# Fitting a minibinder to a bacterial cytosolic protein

The surface this binder covers combines β-strands bearing hydrophobic side chains, their neighboring loops, a helical stretch and a C-terminal tail. It belongs to a cytosolic protein from Pseudomonadota, of which our target may be a single domain.

Target sequence: MKVFLLFSGSGTMVVMTDRSQVDDQSFLAVLASKGVEKFVAYEIPVPLARERYGHHFEKAEQELSADRPLRVLDYNGERAMRLFRFAELGAVVMHEPEGYTEQKSF

Starting binder, 89 residues: RERKEDGVPLTRRDKRRLNELFRELSALIRLYVLDPEEISKEEYDRRADEIIDEVLDVGGEEALNKFDFFIAEDDAEIERERRRRERRQ

Structure prediction before any mutation:
């Protein structure tokens, strides 16, 4: 089980998954259904996520299954960013679907 | 797919400033990740906080969300560069 701080064009959120890699097709399919195509994900150490989300973490963990490979712990990106400092985060992974062409500018 | 949210419209000047701040923070991250002996964690944190505060002043939370995504993209590529340098050693 892994937890990620996930950045995308749709905003920032915290997600929990039972998949070992973010390139897993079932994980990607759930994100795509939420409008998330290109993203950057930082791994949050599980003990830290458990501390920050308490019983919401435990409930989400119980709800994970083969049919529900992803649970969102926090849809509020601003709050999520305040809870986790980059120095506390683990590995970073970037996913870009084939043909993605949006500009990186304001 | 990114959605346009309601809020105060960004002026042409605001967009220029936000792009400038993006370049500044990206350069700061590059320095911290690739040349960590050139800057302390405390100095990095201070300068990064100042940039983030100005992003909020210029464009609010909507601009910060987009800014964070742009920064995360650059950080991922900088980390790839760090890994390439390690393999050459």
């Amino acid at each position: 089980m892994k937890v990620f701080l996930l950045f995308s064009g749709s905003g920032t959120m915290v997600v929990m998954t039972d998949r070992s890699q973010v390139d897993d097709q079932s994980f990607l399919a759930v994100l795509a259904s939420k409008g998330v195509e290109k993203f950057v994900a930082y791994e949050i150490p599980v003990p830290l996520a458990r501390e920050r989300y308490g019983h919401h973490f435990e409930k989400a963990e119980q709800e994970l299954s083969a049919d529900r490979p992803l649970r969102v712990l926090d849809y509020n990106g601003e709050r999520a960013m305040r809870l986790f400092r980059f120095a506390e985060l683990g590995a970073v992974v970037m996913h870009e679907p084939e043909g993605y062409t949006e500009q990186k500018s304001f | 797919r990114e959605r346009k949210e309601d809020g105060v419209p960004l002026t042409r000047r605001d967009k220029r400033r936000l792009n400038e701040l993006f370049r500044e923070l990206s350069a700061l991250i590059r320095l911290y990740v690739l040349d960590p002996e050139e800057i302390s964690k405390e100095e990095y944190d201070r300068r990064a906080d100042e940039i983030i505060d100005e992003v909020l002043d210029v464009g609010g939370e909507e601009a910060l969300n987009k800014f964070d995504f742009f920064i995360a993209e650059d950080d991922a590529e900088i980390e790839r560069e760090r890994r390439r340098r390690e393999r050459r050693q």

The binder's third helix lays F69 and A72 against target F7, while its first and third helices share the tail around target F106. Every structure and outcome here comes from computation, and none from experiment. Each variant is built on the running best, initially the starting binder, and compared with it.

## 1. F22I + A72V + D75N

What does F22I + A72V + D75N do to the complex?

Prediction: Computed binding goes down. Binder F22 originally touches target K104, A72 meets target F7 and V40, and D75 hydrogen-bonds to target Y42. The variant cannot be placed reliably, and no single change can be blamed.

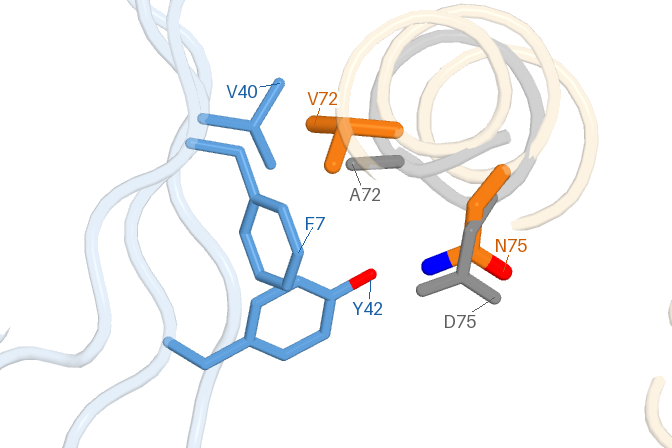
A72V and D75N overlaid on the earlier pose, with old side chains gray, new ones orange, and target F7, V40 and Y42 blue. These views use one predicted model apiece and draw its polar contacts as dashes; the text counts only contacts that most of the models share.

## 2. A72Y

How does A72Y fare alone?

Prediction: It is predicted to destabilize the complex. Its new contacts are uncertain, but the space alanine occupies against target F7 and V40 is probably too tight for a ring.

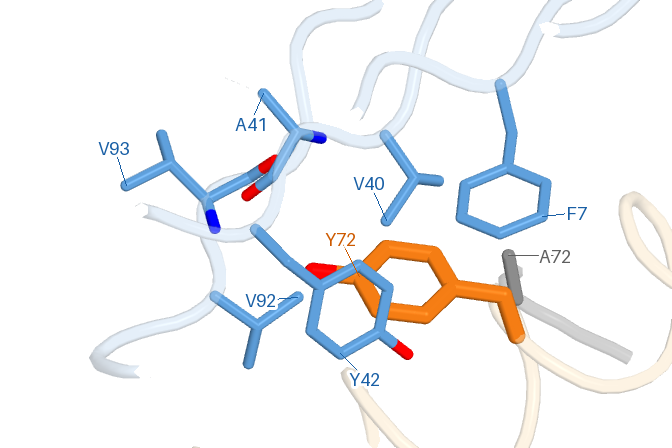
A72Y overlaid on the earlier pose, near target F7, V40 and Y42.

## 3. R1K + L18G + F69W

What would you expect from R1K + L18G + F69W?

Prediction: Computed binding falls, and no dependable arrangement emerges. Binder R1 has no lasting contact to lose. Glycine removes a side chain touching target F106 and may loosen the first helix, while tryptophan may crowd target F7 and F39.

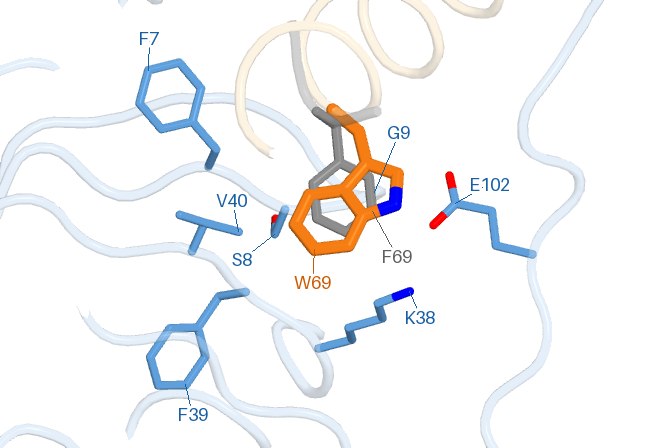
F69W beside target F7, K38 and F39.

## 4. E2R + F69Y + F70N

Where does E2R + F69Y + F70N take us?

Prediction: Modelled binding goes down. Binder E2 has no steady partner, F69 lies against target F7, and F70 follows the target's tail from K104 to F106. With the variant's placement uncertain, contacts cannot separate these changes.

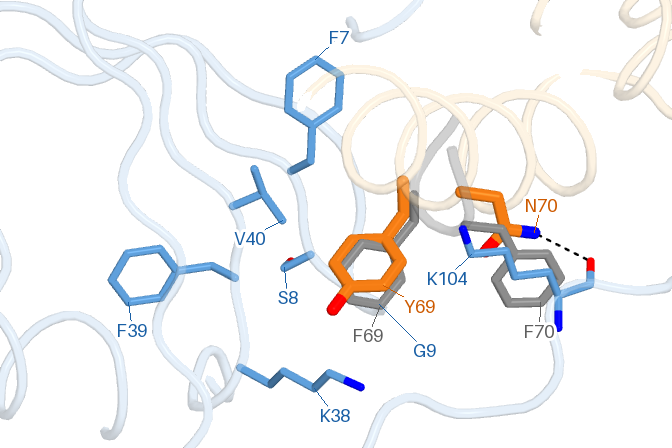
F69Y and F70N with target F7, F39 and K104.

## 5. E61A + E73A

What happens when E61A + E73A removes two negative charges?

Prediction: The pair is expected to destabilize the complex, and its geometry is unresolved. It removes both a possible repulsion between binder E61 and target E78 and the contacts of binder E73 with target K38 and K104. Alanine may leave that second patch uncovered.

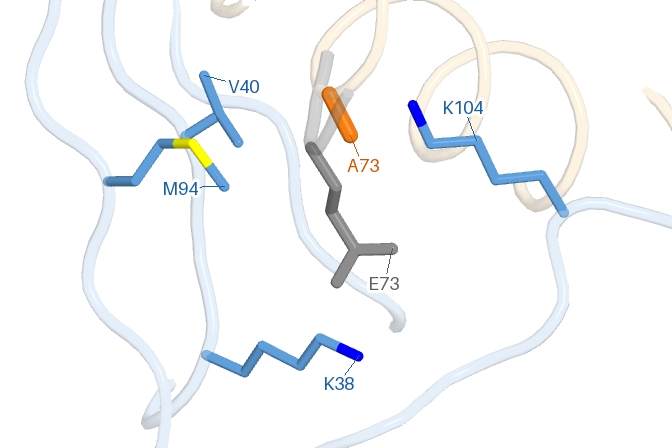
E73A near target K38, V40 and K104.

## 6. N19F + K66W + R80L

How does the more hydrophobic N19F + K66W + R80L compare?

Prediction: Computed binding drops, with no trustworthy placement. In the running best, N19 and K66 touch target F106, and R80 grazes target M94. Phenylalanine cannot keep asparagine's side-chain hydrogen bonding, so losing the bond to the F106 backbone may contribute.

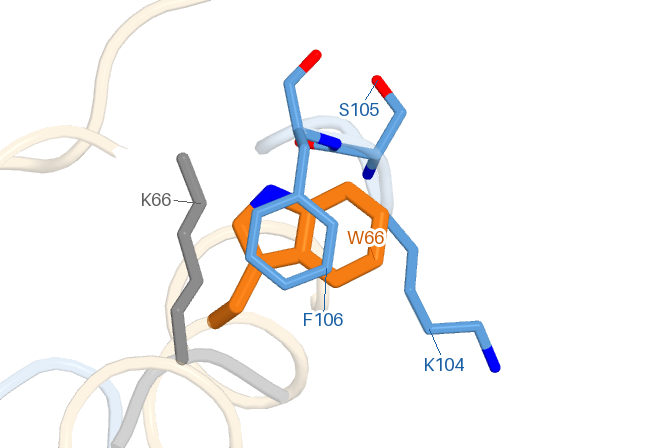
K66W overlaid on the earlier pose, beside target K104, S105 and F106.

## 7. R1Y + F70Q

Which way does R1Y + F70Q move things?

Prediction: Computed binding is about unchanged, so the starting binder remains the running best. Binder Y1 finds no steady partner. Q70 gives up packing with target S105 and F106 but hydrogen-bonds to the K104 backbone, which, with new contacts elsewhere, may compensate.

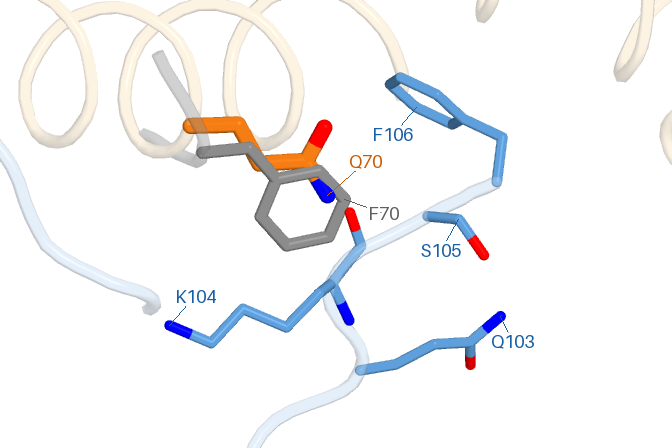
F70Q alongside target Q103 through F106.

## 8. F69V + R80E

What follows from F69V + R80E?

Prediction: The complex is predicted to be less stable, and its arrangement is unclear. Binder R80 only brushes target M94, whereas F69 spans target F7 through G9, K38 and F39. Valine may be too short to cover that surface, though its effect is not isolated.

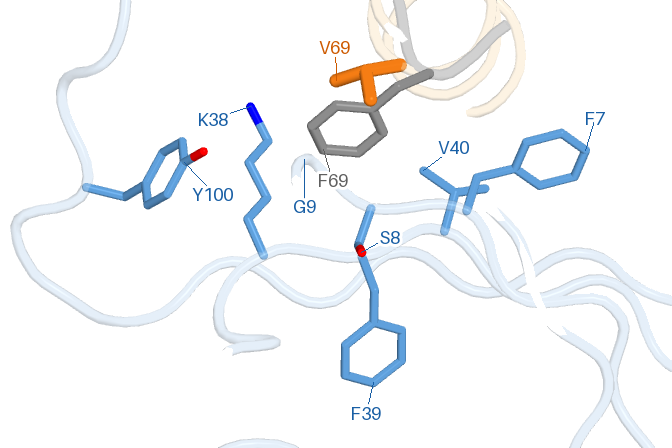
F69V overlaid on the earlier pose, near target F7, K38 and F39.

## 9. E2H + R80F

And what of E2H + R80F?

Prediction: Computed binding declines. Neither original binder residue engages the target much, and the variant has no reliable placement, so contacts do not explain this result.

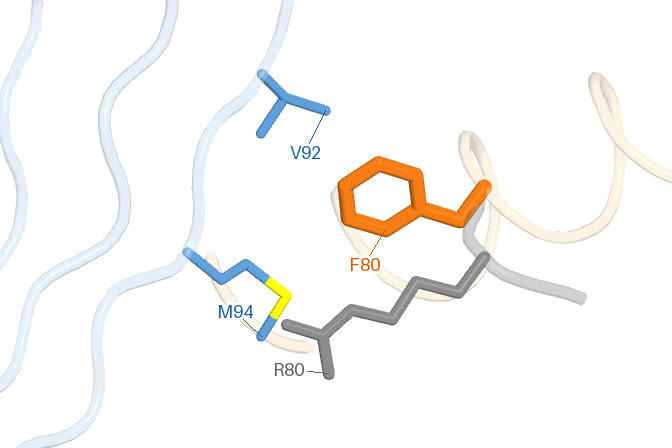
R80F near target V92 and M94.

## 10. D75A

What is the effect of D75A in the third helix?

Prediction: It is predicted to stabilize the complex greatly and becomes the running best. The binder trades a hydrogen bond to target Y42 for packing against target F86. Binder I29, Y32 and Y44 also gain contacts with target F86, A87 and R85, respectively. Burying a carboxylate is costly, so a methyl group plausibly lets these surfaces close together.

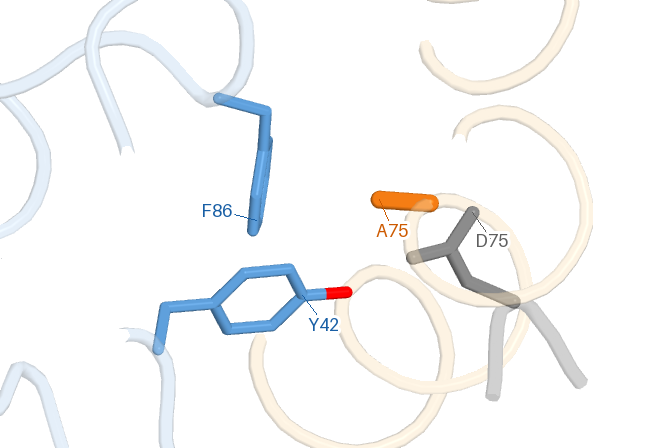
D75A with target Y42 and F86.

## 11. E73L + E79L

How does the complex respond to E73L + E79L?

Prediction: Computed binding goes up sharply, and both changes carry forward. Binder position 73 exchanges its salt bridge to target K38 for contacts with V40, E102 and K104. Position 79, unengaged in the running best, now reaches target Y42. Added nonpolar packing probably helps, but we cannot divide the credit.

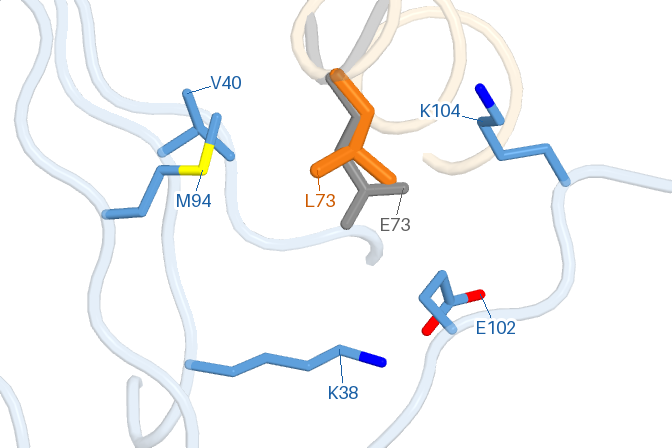
E73L among target K38, V40, E102 and K104.

## 12. F22H + K41D + F69Y

What do you make of F22H + K41D + F69Y?

Prediction: Modelled binding rises, giving a new running best. Binder H22 only skims target K104, but D41, in the second helix, forms a salt bridge with target R85. Binder Y69 keeps the ring's packing and adds a hydrogen bond to target E102. F69Y also appears in variant 4, a reminder that a group's outcome need not describe each member.

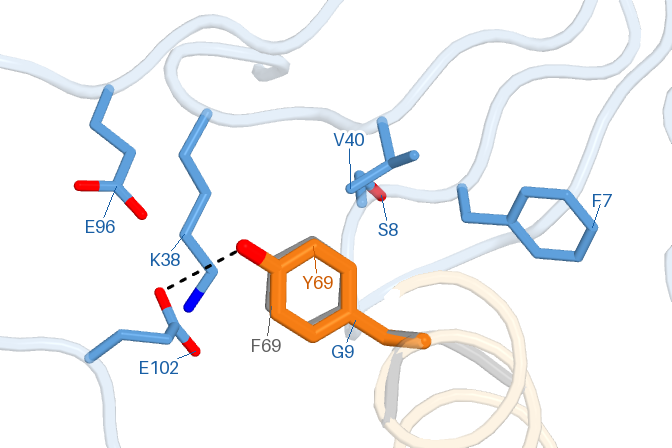
F69Y with target F7, K38, V40 and E102.

## 13. Y44E + K66H

Where does Y44E + K66H land?

Prediction: It is expected to destabilize the complex. Binder H66 still touches target F106, while position 44 swaps packing against target R85 for a salt bridge with R82. Contacts with target M81, R82 and A87 disappear elsewhere, perhaps outweighing the new charge pair.

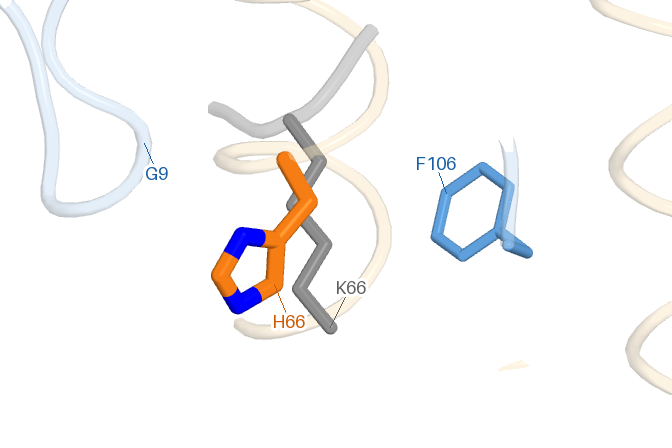
K66H near target G9 and F106.

## 14. R3Y + A72W + R82Y

What comes of the binder changes R3Y + A72W + R82Y?

Prediction: Computed binding falls steeply. Neither tyrosine holds a target contact. Binder W72 reaches target L5, M81, F86 and L89, yet binder Y32 and V33 lose target A87. As with A72Y, bulk here may disturb the surrounding fit.

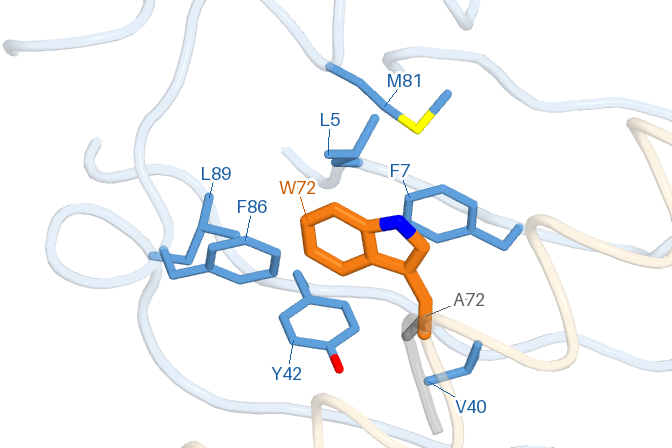
A72W among target L5, F7, Y42, M81, F86 and L89.

## 15. D41F

What if D41F replaces a charge with a ring?

Prediction: Computed binding goes down. Binder F41 still rests against target R85 but cannot form a salt bridge. Binder D49 picks one up with R85, apparently too little to offset that loss and the shifts in packing elsewhere.

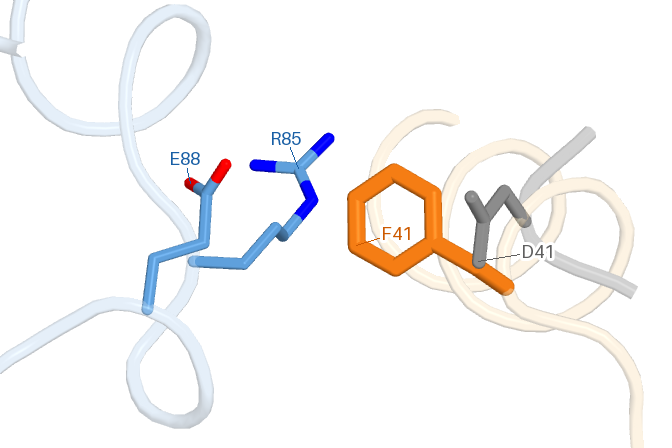
D41F beside target R85 and E88.

## 16. R3Y + D49W + A75L

How would you call R3Y + D49W + A75L?

Prediction: The variant is predicted to destabilize the complex severely. Binder Y3 stays unengaged, W49 replaces a salt bridge to target R82 with packing, and L75 touches target Y42 as well as F86. The bridge from binder D41 to target R85 also goes. Lost charge pairing, crowding at position 75, or both could be responsible.

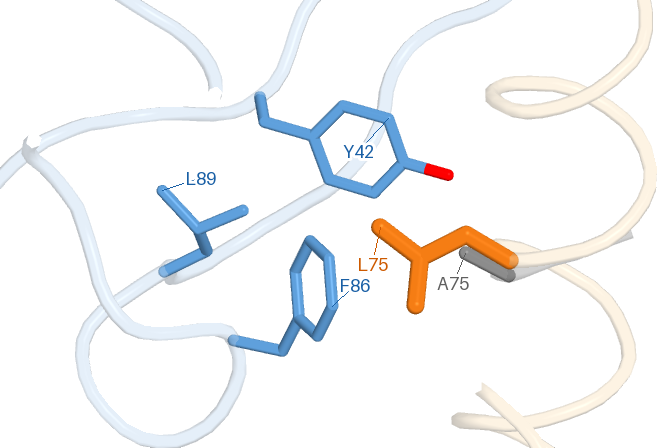
A75L with target Y42, F86 and L89.

## 17. N65Q

What does the extra methylene of N65Q do?

Prediction: Computed binding drops by a large margin. Binder N65 hydrogen-bonds to the backbone of target S10 and nestles against S10 and G11, whereas glutamine scarcely meets this loop. The bond from binder Y69 to target E102 is lost too, suggesting that the local fit depends on side-chain length.

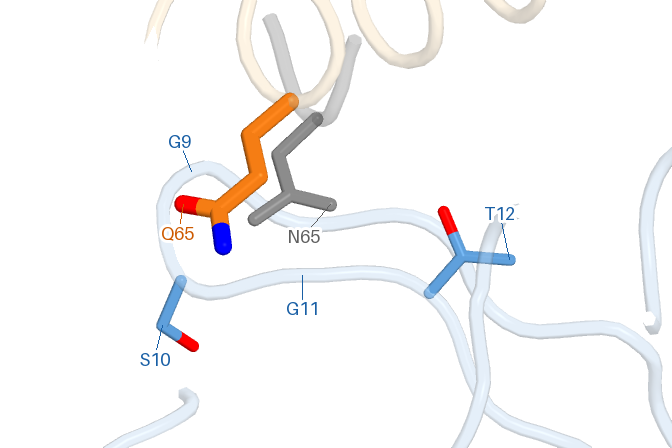
N65Q beside target G9, S10, G11 and T12.

## What this target wants

The best design is variant 12, carrying F22H + K41D + F69Y + E73L + D75A + E79L. Its predicted binding is far better than that of the start, and its interface is modelled with confidence.

Final sequence: RERKEDGVPLTRRDKRRLNELHRELSALIRLYVLDPEEISDEEYDRRADEIIDEVLDVGGEEALNKFDYFIALDAAEILRERRRRERRQ

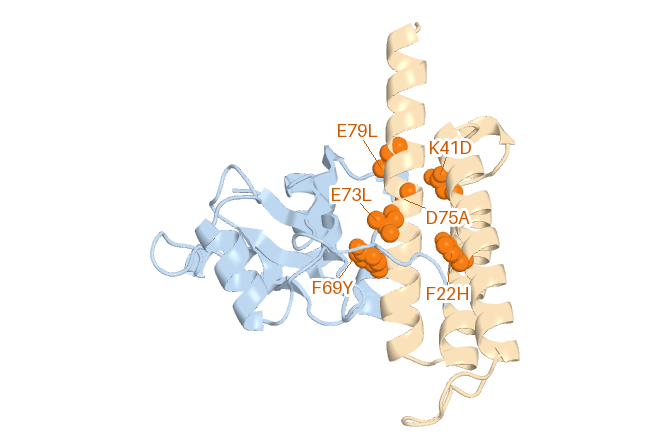
The final complex, with the target pale blue, the binder pale orange and side chains that differ from the start as orange spheres.

The predictions favor a third helix with an aromatic ring at position 69, against target F7 and F39, and small alanines at 72 and 75, facing target F7, V40 and F86. Leucines at binder 73 and 79, supported as a pair, cover target V40 and Y42. Binder L18, N19, F67 and F70 gather around target F106, although glutamine appears tolerable at 70.

Among polar contacts, the models favor asparagine at binder 65 for the backbone of target S10, and an acidic second helix, with D41 and D45 facing target R85, and D49 and D53 facing target R82.

Single changes argue against a bulky ring at binder 72, aspartate at 75, phenylalanine at 41 and a longer amide at 65. Combined changes suggest, less firmly, avoiding valine or tryptophan at 69, leucine at 75 and loss of the charge at 49.